Client: The target is Ycf53, an uncharacterized protein from Cyanidium caldarium, and the binder is an antibody Fv with a heavy chain (HC) and a light chain (LC).

Target sequence, possibly a single domain: MNRIRFISLILNLDSCDSNIQEYSRLAYVHDLNKLMDENFVSLLLIILKLAKNSKRLQPTYHNVYLFNLLKSYALSEIDGYVLGHFSRGFVNTLMHYKNAQYETLESLLSANNFFEANKFTQQILLELAGEQSKQRNWMYFTDVHSINHQSVSDLNHLWELYSQGNFGFSIQKRIWISVNKNWKKFWKKIGWINSNSKWLKYPGEFMWAVNAPPGHLPLFNQLRGVYVLEFIFDYYL

Starting antibody: VH: QVQLVQSGAEVKKPGASVKVSCETSGYTFTSYGISWVRQAPGHGLEWMGEISAMFGDTNYAQKLQGRVTMTTDTSTSTAYMELRSLRSDDTAVYYCARDTWNVENDFDYWGQGTLVTVSS VL: DIQMTQSPSSVSASVGDRVTITCRASQGISSWLAWFQHKPGKAPKLLIYSASSLQSGVPSRFSGSGSGTDFTLTISSLQPEDFATYYCQQYIRYPMTFGQGTRLEIK

Computed backbone of the complex, before any changes:
């Protein structure tokens, strides 16, 4: 992969959607590290800023990962100035999310702090479900009807993007459908129960890293049965 | 307000069984689990196992596997722990405690304890 | 199973003293450790979870620290109601295990 091809891919100017499987997460990281130097980092940040201003840039697995990596290389005053244009977070800035809590969630996800991101996701869902759910610190099954569709979609989008498509309610839904909506097979496939069909001990037995089973995060409260999660899958995704 | 109220003290002979109840109130029973913890005289706390009130799934301490059964009755919001083939070293105060899932602070509320004495 | 070892087994102290109790895990448990206070004839009471987080309603004179295998409970200024037995407990994986306890007594 050369630098011109990489710039085209990061800006989503290449019609490579049909070939997205050719750029595995491992190959993507390896190629990016080969191309990086201070001048190329500065160029990429300027290009991302200009693309943001044109309102044509959409967040993707590639450019979310790139932006996080570029932040670790950015040492110059120019890079600091360009990074300031994304101070709300890369995805929040591009998508114009209205809920200020999504800035905090994105910050946690971008730092690979999946444990705190999971806790914060539960807090967001409780607040969206209404005052009674917030006061109880859990969502009663009828409260899920109060959550608006766009808030769930935005929440899920952040999880997908910062996990390279490994996490999110949408990924969980796909797995749930793939096992013919069998809840026990679903929980085993996403790694919430072990091979002996026993629930993992929260928080220590769960995996808080991107190498967890697909669909492993975010967690949801299985102690209340399946109604809320099934409703999210059927009606909000 | 959350409350766990246990059944009264029992005296048993070796080889008998005991079933301790833990009646809960002030919260939605099926939204939490129940753990059982015991303390023998002169000893520390020992976790015995847990049960999910929603699904009835259990996880027992290996030492007690085969001798302990934990159950729930959702219609009365009550958890039960039965210990079979009692020995003198099963003499202890038995506690139930509320488990949480997806929350870092487990055992936030406890029952008052039930003394079980095993003597010949 | 993960063995939890507390030190010391007992402490004699006066009101106003600073008291430190340690807990060692036989394997790494990250920060998944709780501290409980237990008085005779009463149920145990959760004080600290996640090694350093104070449970709601617990006085700020209680604090916890540590990660990995070595943990500490500190009472900064001992009060008459603090005389009890203290237990650490790991919850990184099943079976959950407690330390043997540290008895805090009036000097």
């Amino acid at each position: 992969m050369n630098r011109i091809r990489f710039i085209s891919l990061i800006l989503n100017l290449d019609s490579c959607d049909s070939n997205i499987q050719e750029y595995s997460r491992l190959a993507y990281v390896h190629d990016l590290n080969k191309l990086m130097d201070e001048n190329f980092v500065s160029l990429l940040l300027i290009i991302l800023k200009l693309a943001k201003n044109s309102k044509r840039l959409q967040p993707t697995y590639h450019n979310v990962y790139l932006f996080n990596l570029l932040k670790s290389y950015a040492l110059s005053e120019i890079d600091g100035y360009v990074l300031g244009h994304f101070s709300r977070g890369f995805v929040n800035t591009l998508m114009h999310y209205k809920n200020a809590q999504y800035e905090t969630l994105e910050s946690l996800l971008s730092a690979n702090n999946f444990f705190e991101a999971n806790k914060f996701t539960q807090q967001i869902l409780l607040e969206l479900a209404g005052e009674q759910s917030k006061q109880r610190n859990w969502m009663y099954f009828t409260d899920v009807h109060s959550i608006n569709h766009q808030s769930v979609s935005d929440l899920n989008h952040l999880w997908e993007l910062y996990s390279q498509g490994n996490f999110g309610f949408s990924i969980q839904k796909r797995i749930w459908i793939s096992v013919n909506k069998n809840w026990k097979k679903f929980w085993k496939k996403i790694g919430w129960i072990n091979s002996n069909s026993k629930w993992l001990k929260y928080p220590g037995e769960f995996m808080w890293a991107v190498n967890a089973p697909p669909g492993h995060l975010p967690l949801f409260n299985q102690l209340r049965g399946v109604y809320v999660l099934e409703f999210i899958f059927d009606y909000y995704l | 307000q959350v409350q766990l109220v246990q059944s009264g003290a029992e005296v048993k002979k070796p080889g008998a069984s005991v079933k301790v109840s833990c009646e809960t109130s002030g919260y939605t029973f099926t939204s939490y689990g129940i753990s059982w913890v015991r303390q023998a005289p002169g000893h520390g706390l020992e976790w015995m196992g847990e049960i999910s009130a929603m699904f009835g799934d259990t996880n027992y301490a290996q030492k007690l596997q085969g001798r302990v059964t934990m159950t729930t009755d959702t219609s009365t919001s009550t958890a039960y722990m039965e210990l079979r083939s009692l020995r003198s070293d099963d003499t202890a105060v038995y506690y139930c405690a509320r488990d949480t899932w997806n929350v870092e602070n487990d055992f936030d509320y406890w029952g008052q304890g039930t003394l079980v004495t095993v003597s010949s | 199973d993960i063995q939890m070892t507390q030190s010391p087994s007992s402490v004699s102290a006066s009101v106003g003293d600073r008291v430190t109790i340690t807990c060692r895990a036989s394997q790494g448990i990250s920060s998944w450790l709780a501290w409980f206070q237990h008085k005779p004839g009463k149920a145990p009471k959760l004080l600290i979870y996640s090694a350093s987080s104070l449970q709601s309603g617990v006085p700020s004179r209680f604090s916890g620290s540590g990660s990995g295998t070595d943990f500490t409970l500190t009472i900064s200024s001992l009060q008459p109601e603090d005389f009890a037995t203290y237990y650490c407990q790991q919850y990184i994986r099943y079976p959950m295990t407690f330390g043997q306890g540290t008895r805090l007594e009036i000097k």

What is the site like?

Consultant: It consists mostly of loops, notably target Lys198 to Phe206 and Leu219 to Gly225, where aromatic and aliphatic side chains mix with charged ones. Numbering runs sequentially along each chain, without an antibody scheme. All structures and binding outcomes here are predictions from a modeled interface, not measurements.

Client: Taking the start as the parent sequence, what does HC Glu104Val do?

Consultant: This mutant is predicted to bind worse. It trades an acid in CDR-H3 for a small hydrophobic side chain. Neither version can be placed reliably on the target, so contacts offer no explanation. HC Glu104 stays.

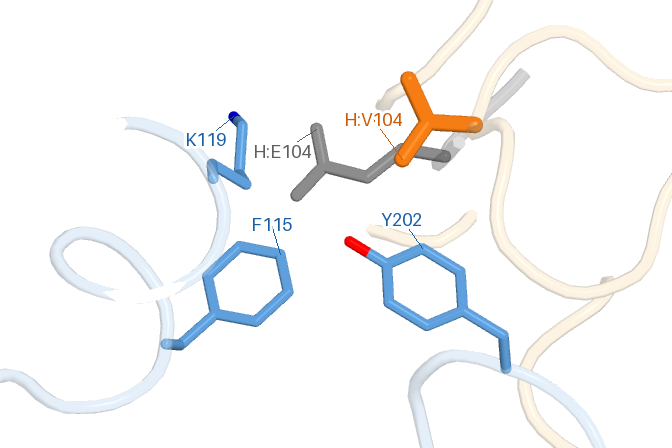
HC Glu104Val, with the old side chain in gray, the new one in orange, and target Phe115, Lys119 and Tyr202 in blue. Here and below, any dashes link polar atoms that lie close in one sampled model; only those that persist from model to model count as bonds in the text.

Client: And HC Glu104Gln?

Consultant: It is also expected to be a weaker binder, and is set aside. Glutamine keeps roughly the shape of glutamate, so the two results suggest that the charge matters, although the placement remains uncertain.

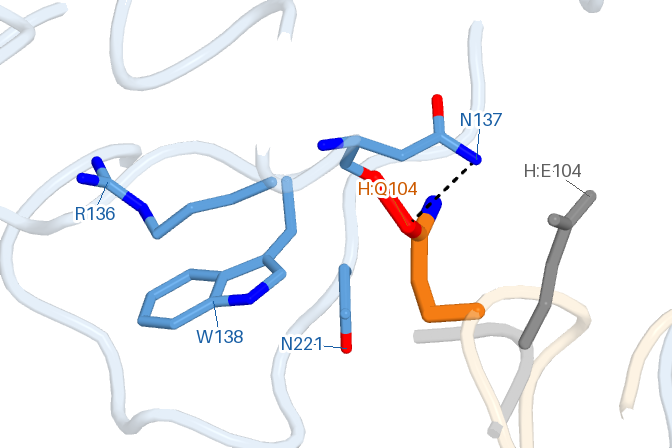
HC Glu104Gln with target Arg136, Asn137, Trp138 and Asn221, the old binder overlaid on the new pose.

Client: What about HC Thr100Asp?

Consultant: That mutant is predicted to bind far better and becomes the parent sequence. The antibody now takes a well-defined position, with this CDR-H3 aspartate forming a salt bridge to target Arg224. The charge pair, which threonine cannot supply, probably anchors the loop.

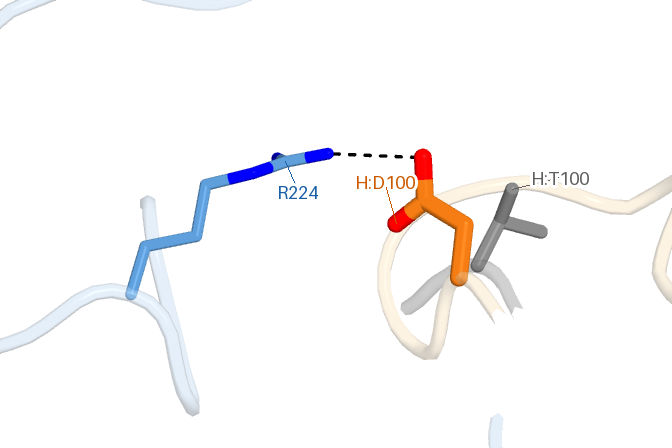
HC Thr100Asp with target Arg224.

Client: How does HC Phe55Asn fare?

Consultant: Predicted binding is worse, so phenylalanine stays. In CDR-H2, its ring rests against target Trp187, Trp199, Leu223 and Gly225. With asparagine the antibody sits differently, and the new residue hydrogen-bonds with target Arg88, Tyr97 and Asn99. A small polar amide seems a poor match for the original hydrophobic patch.

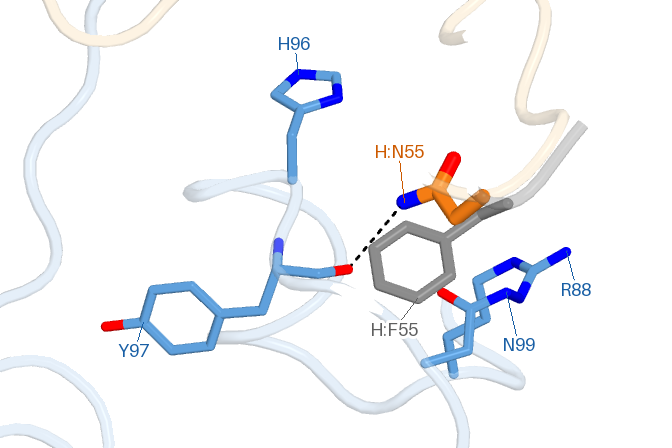
HC Phe55Asn with target Arg88, His96, Tyr97 and Asn99, the old binder overlaid on the new pose.

Client: What happens with LC Met96Val?

Consultant: It is expected to bind about equally well, and methionine is retained. This CDR-L3 methionine lies against target Lys201, which the shorter valine only grazes. Meanwhile, HC Tyr32 meets target Trp138, and HC Trp101 and Asn102 gain hydrogen bonds to target Gln222 and Asn221, respectively, perhaps offsetting the loss.

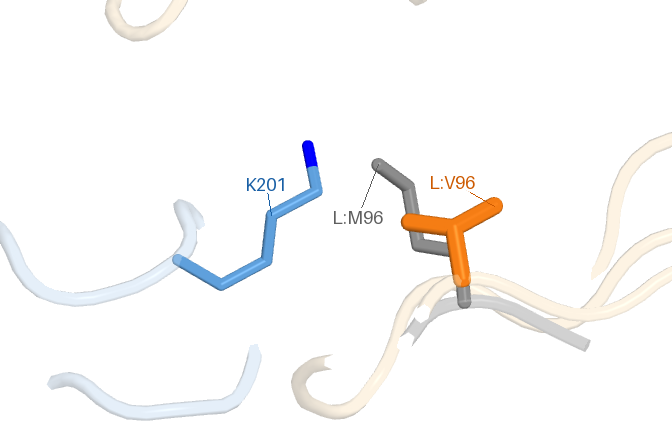
LC Met96Val with target Lys201.

Client: And HC Asp99Gln?

Consultant: This is expected to be a stronger binder, making it the parent sequence. Neither residue holds a lasting target contact from this CDR-H3 position, so the effect looks indirect. HC Asn102 now reaches target Leu219 and LC Tyr94 gains a backbone hydrogen bond to target Glu205, while HC Asp57 loses its packing against target Trp199.

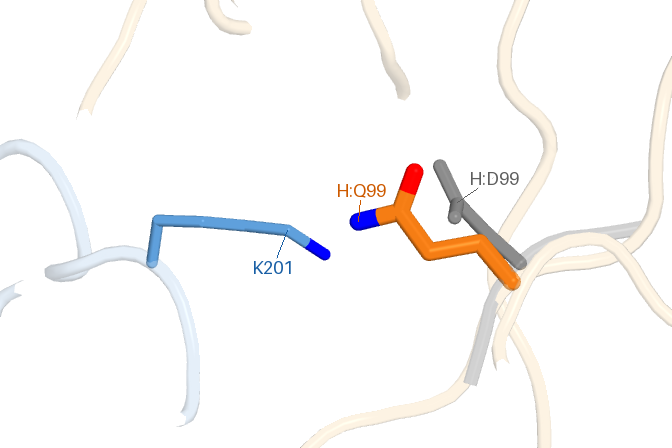
HC Asp99Gln with target Lys201.

Client: What does LC Tyr94Ser do?

Consultant: The mutant is predicted to bind far worse, so tyrosine stays. Serine keeps the backbone hydrogen bond to target Glu205 but loses the contact with target Lys201, suggesting that a broad ring against the lysine matters. Other contacts shift too: HC Tyr32 and Ser52 gain some, while HC Ser31, Met54 and Thr58 lose some.

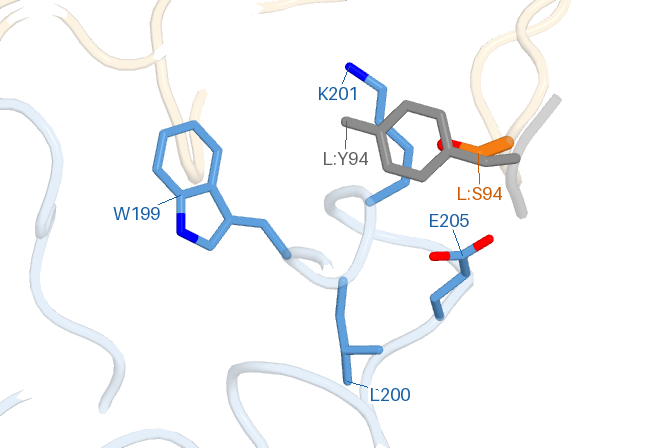
LC Tyr94Ser with target Trp199, Leu200, Lys201 and Glu205.

Client: What about LC Ile92Asp, in the same loop?

Consultant: A much weaker binder is expected, and the mutation is dropped. Isoleucine touches target Gly204 and shares a backbone-to-backbone hydrogen bond with target Glu205. With aspartate, the antibody has no dependable placement, possibly because the two acids repel each other.

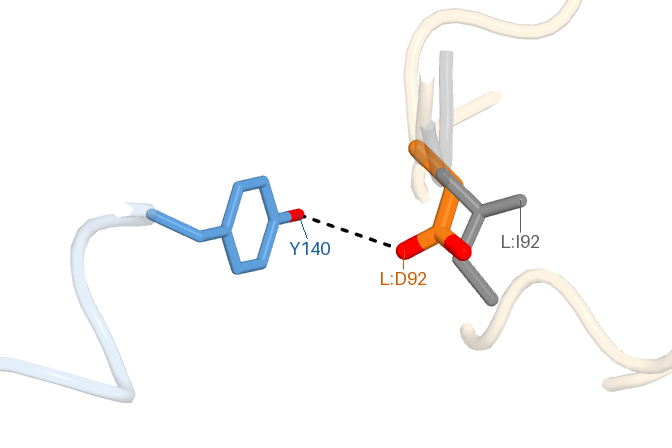
LC Ile92Asp with target Tyr140, the old binder overlaid on the new pose.

Client: And LC Ile92Asn?

Consultant: This one is predicted to bind better and becomes the parent sequence. The backbone bond to target Glu205 survives, although the contact with target Gly204 goes, as does that between HC Asn102 and target Leu219. Those changes do not explain the gain. Still, asparagine is close to aspartate in size, which points to charge as aspartate's problem.

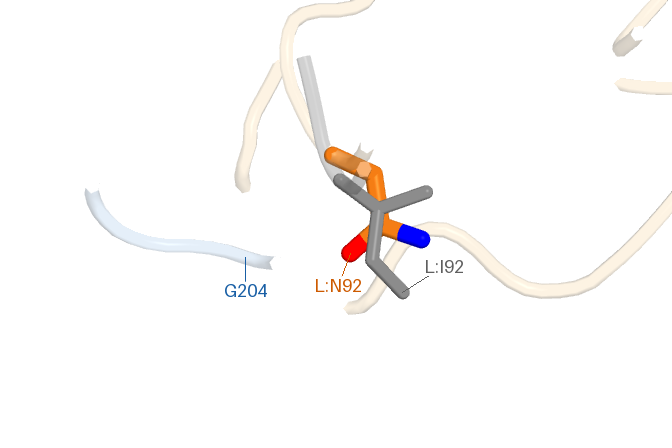
LC Ile92Asn with target Gly204.

Client: How do HC Ser31Phe and HC Glu50Met fare together?

Consultant: The double mutant is predicted to bind far worse, and neither mutation is kept. In CDR-H1, HC Ser31 sits against target Trp138 and Arg224, with a backbone hydrogen bond to the latter, while HC Glu50 in CDR-H2 has no persistent target contact. The mutant cannot be positioned with confidence, and this comparison cannot separate the two effects.

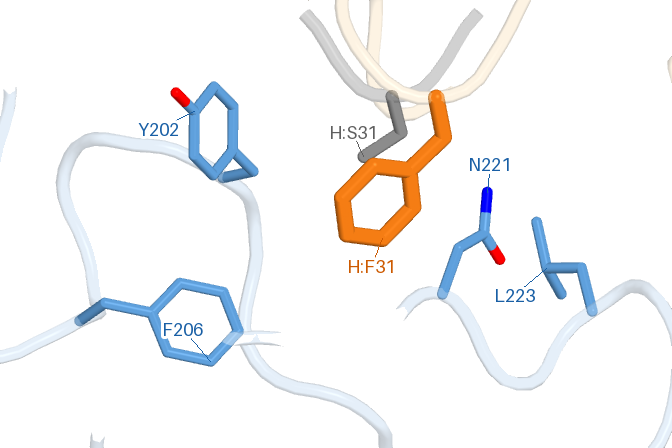
HC Ser31Phe with target Tyr202, Phe206, Asn221 and Leu223, the old binder overlaid on the new pose.

Client: What about HC Glu50Met alone?

Consultant: It too is expected to be a much weaker binder, leaving the parent sequence unchanged. The placement is again unreliable, and since the glutamate has no steady target partner, contacts do not show why. Methionine is enough to cause a large drop, so the effect of HC Ser31Phe itself remains unknown.

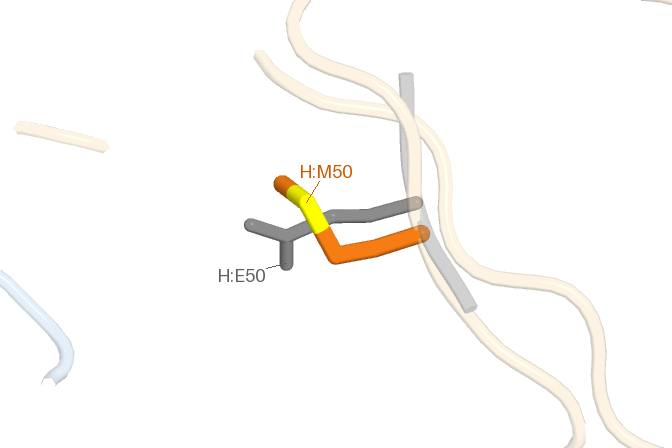
HC Glu50Met, the old binder overlaid on the new pose.

Client: And HC Glu50Trp with HC Asn102Leu?

Consultant: Together they give a mutant predicted to bind better, which becomes the parent sequence. Unlike glutamate, HC Trp50 lies against target Trp199 and Leu223. Where HC Asn102 meets only target Asn221, leucine adds target Tyr202, Phe206, Leu219 and Phe220. Elsewhere, HC Asn59 and Trp101 gain contacts with target Lys198 and Gln222, while HC Met54 and Glu104 lose theirs with target Leu223 and Phe115.

Fuller coverage of hydrophobic surface is a plausible reason, but neither mutation can take the credit alone. Given the methionine result, hydrophobicity by itself seems insufficient at HC position 50.

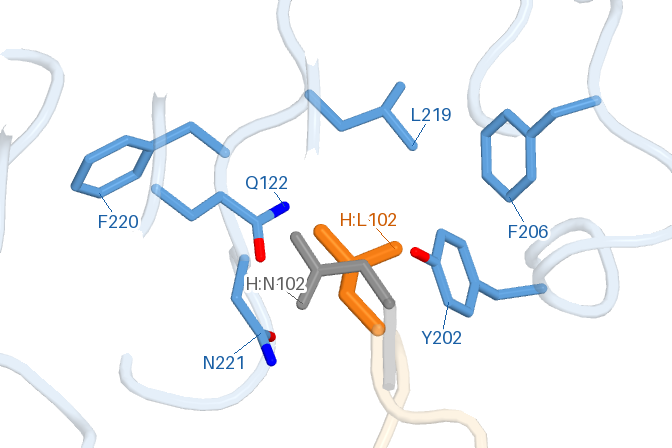
HC Asn102Leu with target Gln122, Tyr202, Phe206, Leu219, Phe220 and Asn221.

Client: What does HC Thr28Leu do?

Consultant: Predicted binding is essentially unchanged, so threonine stays. Leucine settles against target Trp138, which this CDR-H1 threonine only brushes, but the closer contact apparently adds little.

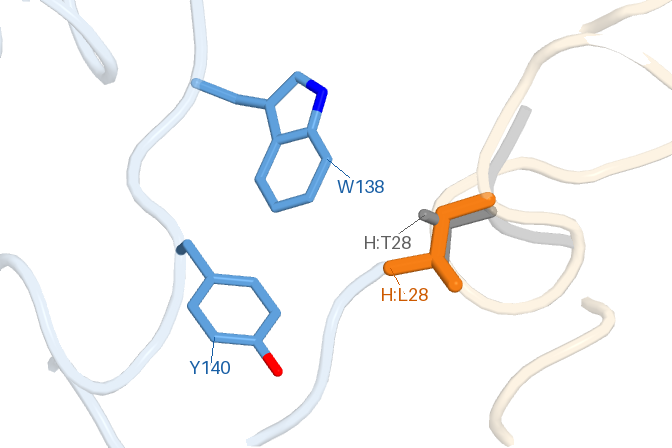
HC Thr28Leu with target Trp138 and Tyr140.

Client: And HC Trp101Met?

Consultant: It is expected to be a comparable binder, and tryptophan is retained. The tryptophan contacts target Trp192, Trp199, Phe206, Asn221, Gln222 and Leu223, and hydrogen-bonds to the backbone of target Leu200. Methionine keeps target Trp199 and Leu223 and makes a backbone hydrogen bond to target Asn221, while HC Trp50, Met54 and Phe55 each lose some packing. The contacts do not explain why such losses cost so little, though a flexible hydrophobic chain may cover the part that matters.

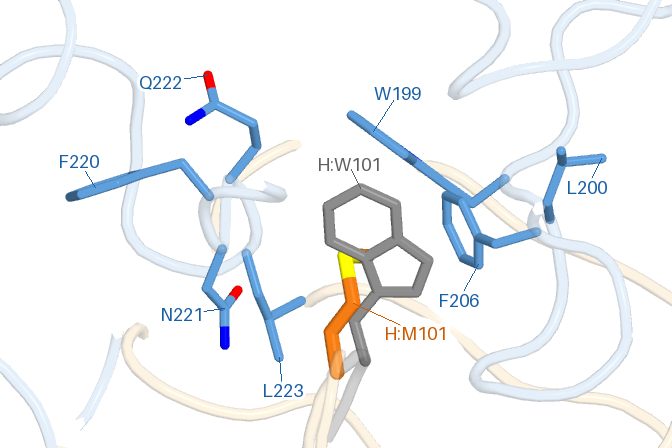
HC Trp101Met with target Trp199, Leu200, Phe206, Asn221, Gln222 and Leu223.

Client: Which sequence ranks highest overall?

Consultant: The one carrying HC Glu50Trp, Asp99Gln, Thr100Asp and Asn102Leu, plus LC Ile92Asn. It is predicted to bind far better than the start, with a confidently modeled interface.

Its sequence: VH: QVQLVQSGAEVKKPGASVKVSCETSGYTFTSYGISWVRQAPGHGLEWMGWISAMFGDTNYAQKLQGRVTMTTDTSTSTAYMELRSLRSDDTAVYYCARQDWLVENDFDYWGQGTLVTVSS VL: DIQMTQSPSSVSASVGDRVTITCRASQGISSWLAWFQHKPGKAPKLLIYSASSLQSGVPSRFSGSGSGTDFTLTISSLQPEDFATYYCQQYNRYPMTFGQGTRLEIK

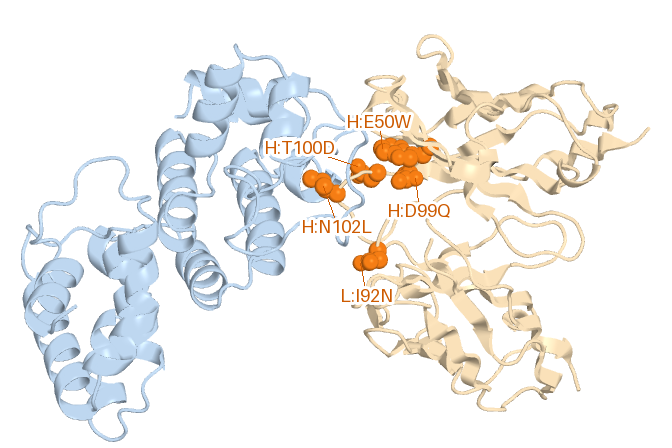
The whole final complex, with the target in pale blue, the binder in pale orange, and side chains that differ from the start as orange spheres.

Client: So what does this target want from a binder?

Consultant: The predictions favor a CDR-H3 with acids flanking a hydrophobic center. HC Asp100 pairs with target Arg224, the best-supported feature, while HC Glu104 and Asp106 pair with target Lys119 and Lys201. Between them, HC Trp101 and Leu102 cover the target's aromatic and aliphatic side chains, with methionine tolerated at HC position 101.

They also favor aromatic rings nearby: HC Phe55 against target Trp187 and Trp199, LC Tyr94 against target Lys201, and HC Trp50, at least alongside HC Leu102. Neutral amides are preferred to aspartate at HC position 99 and LC position 92.

They disfavor removing the charge of HC Glu104, replacing HC Phe55 or LC Tyr94 with small polar residues, putting methionine at HC position 50, and placing an acid at LC position 92, beside target Glu205.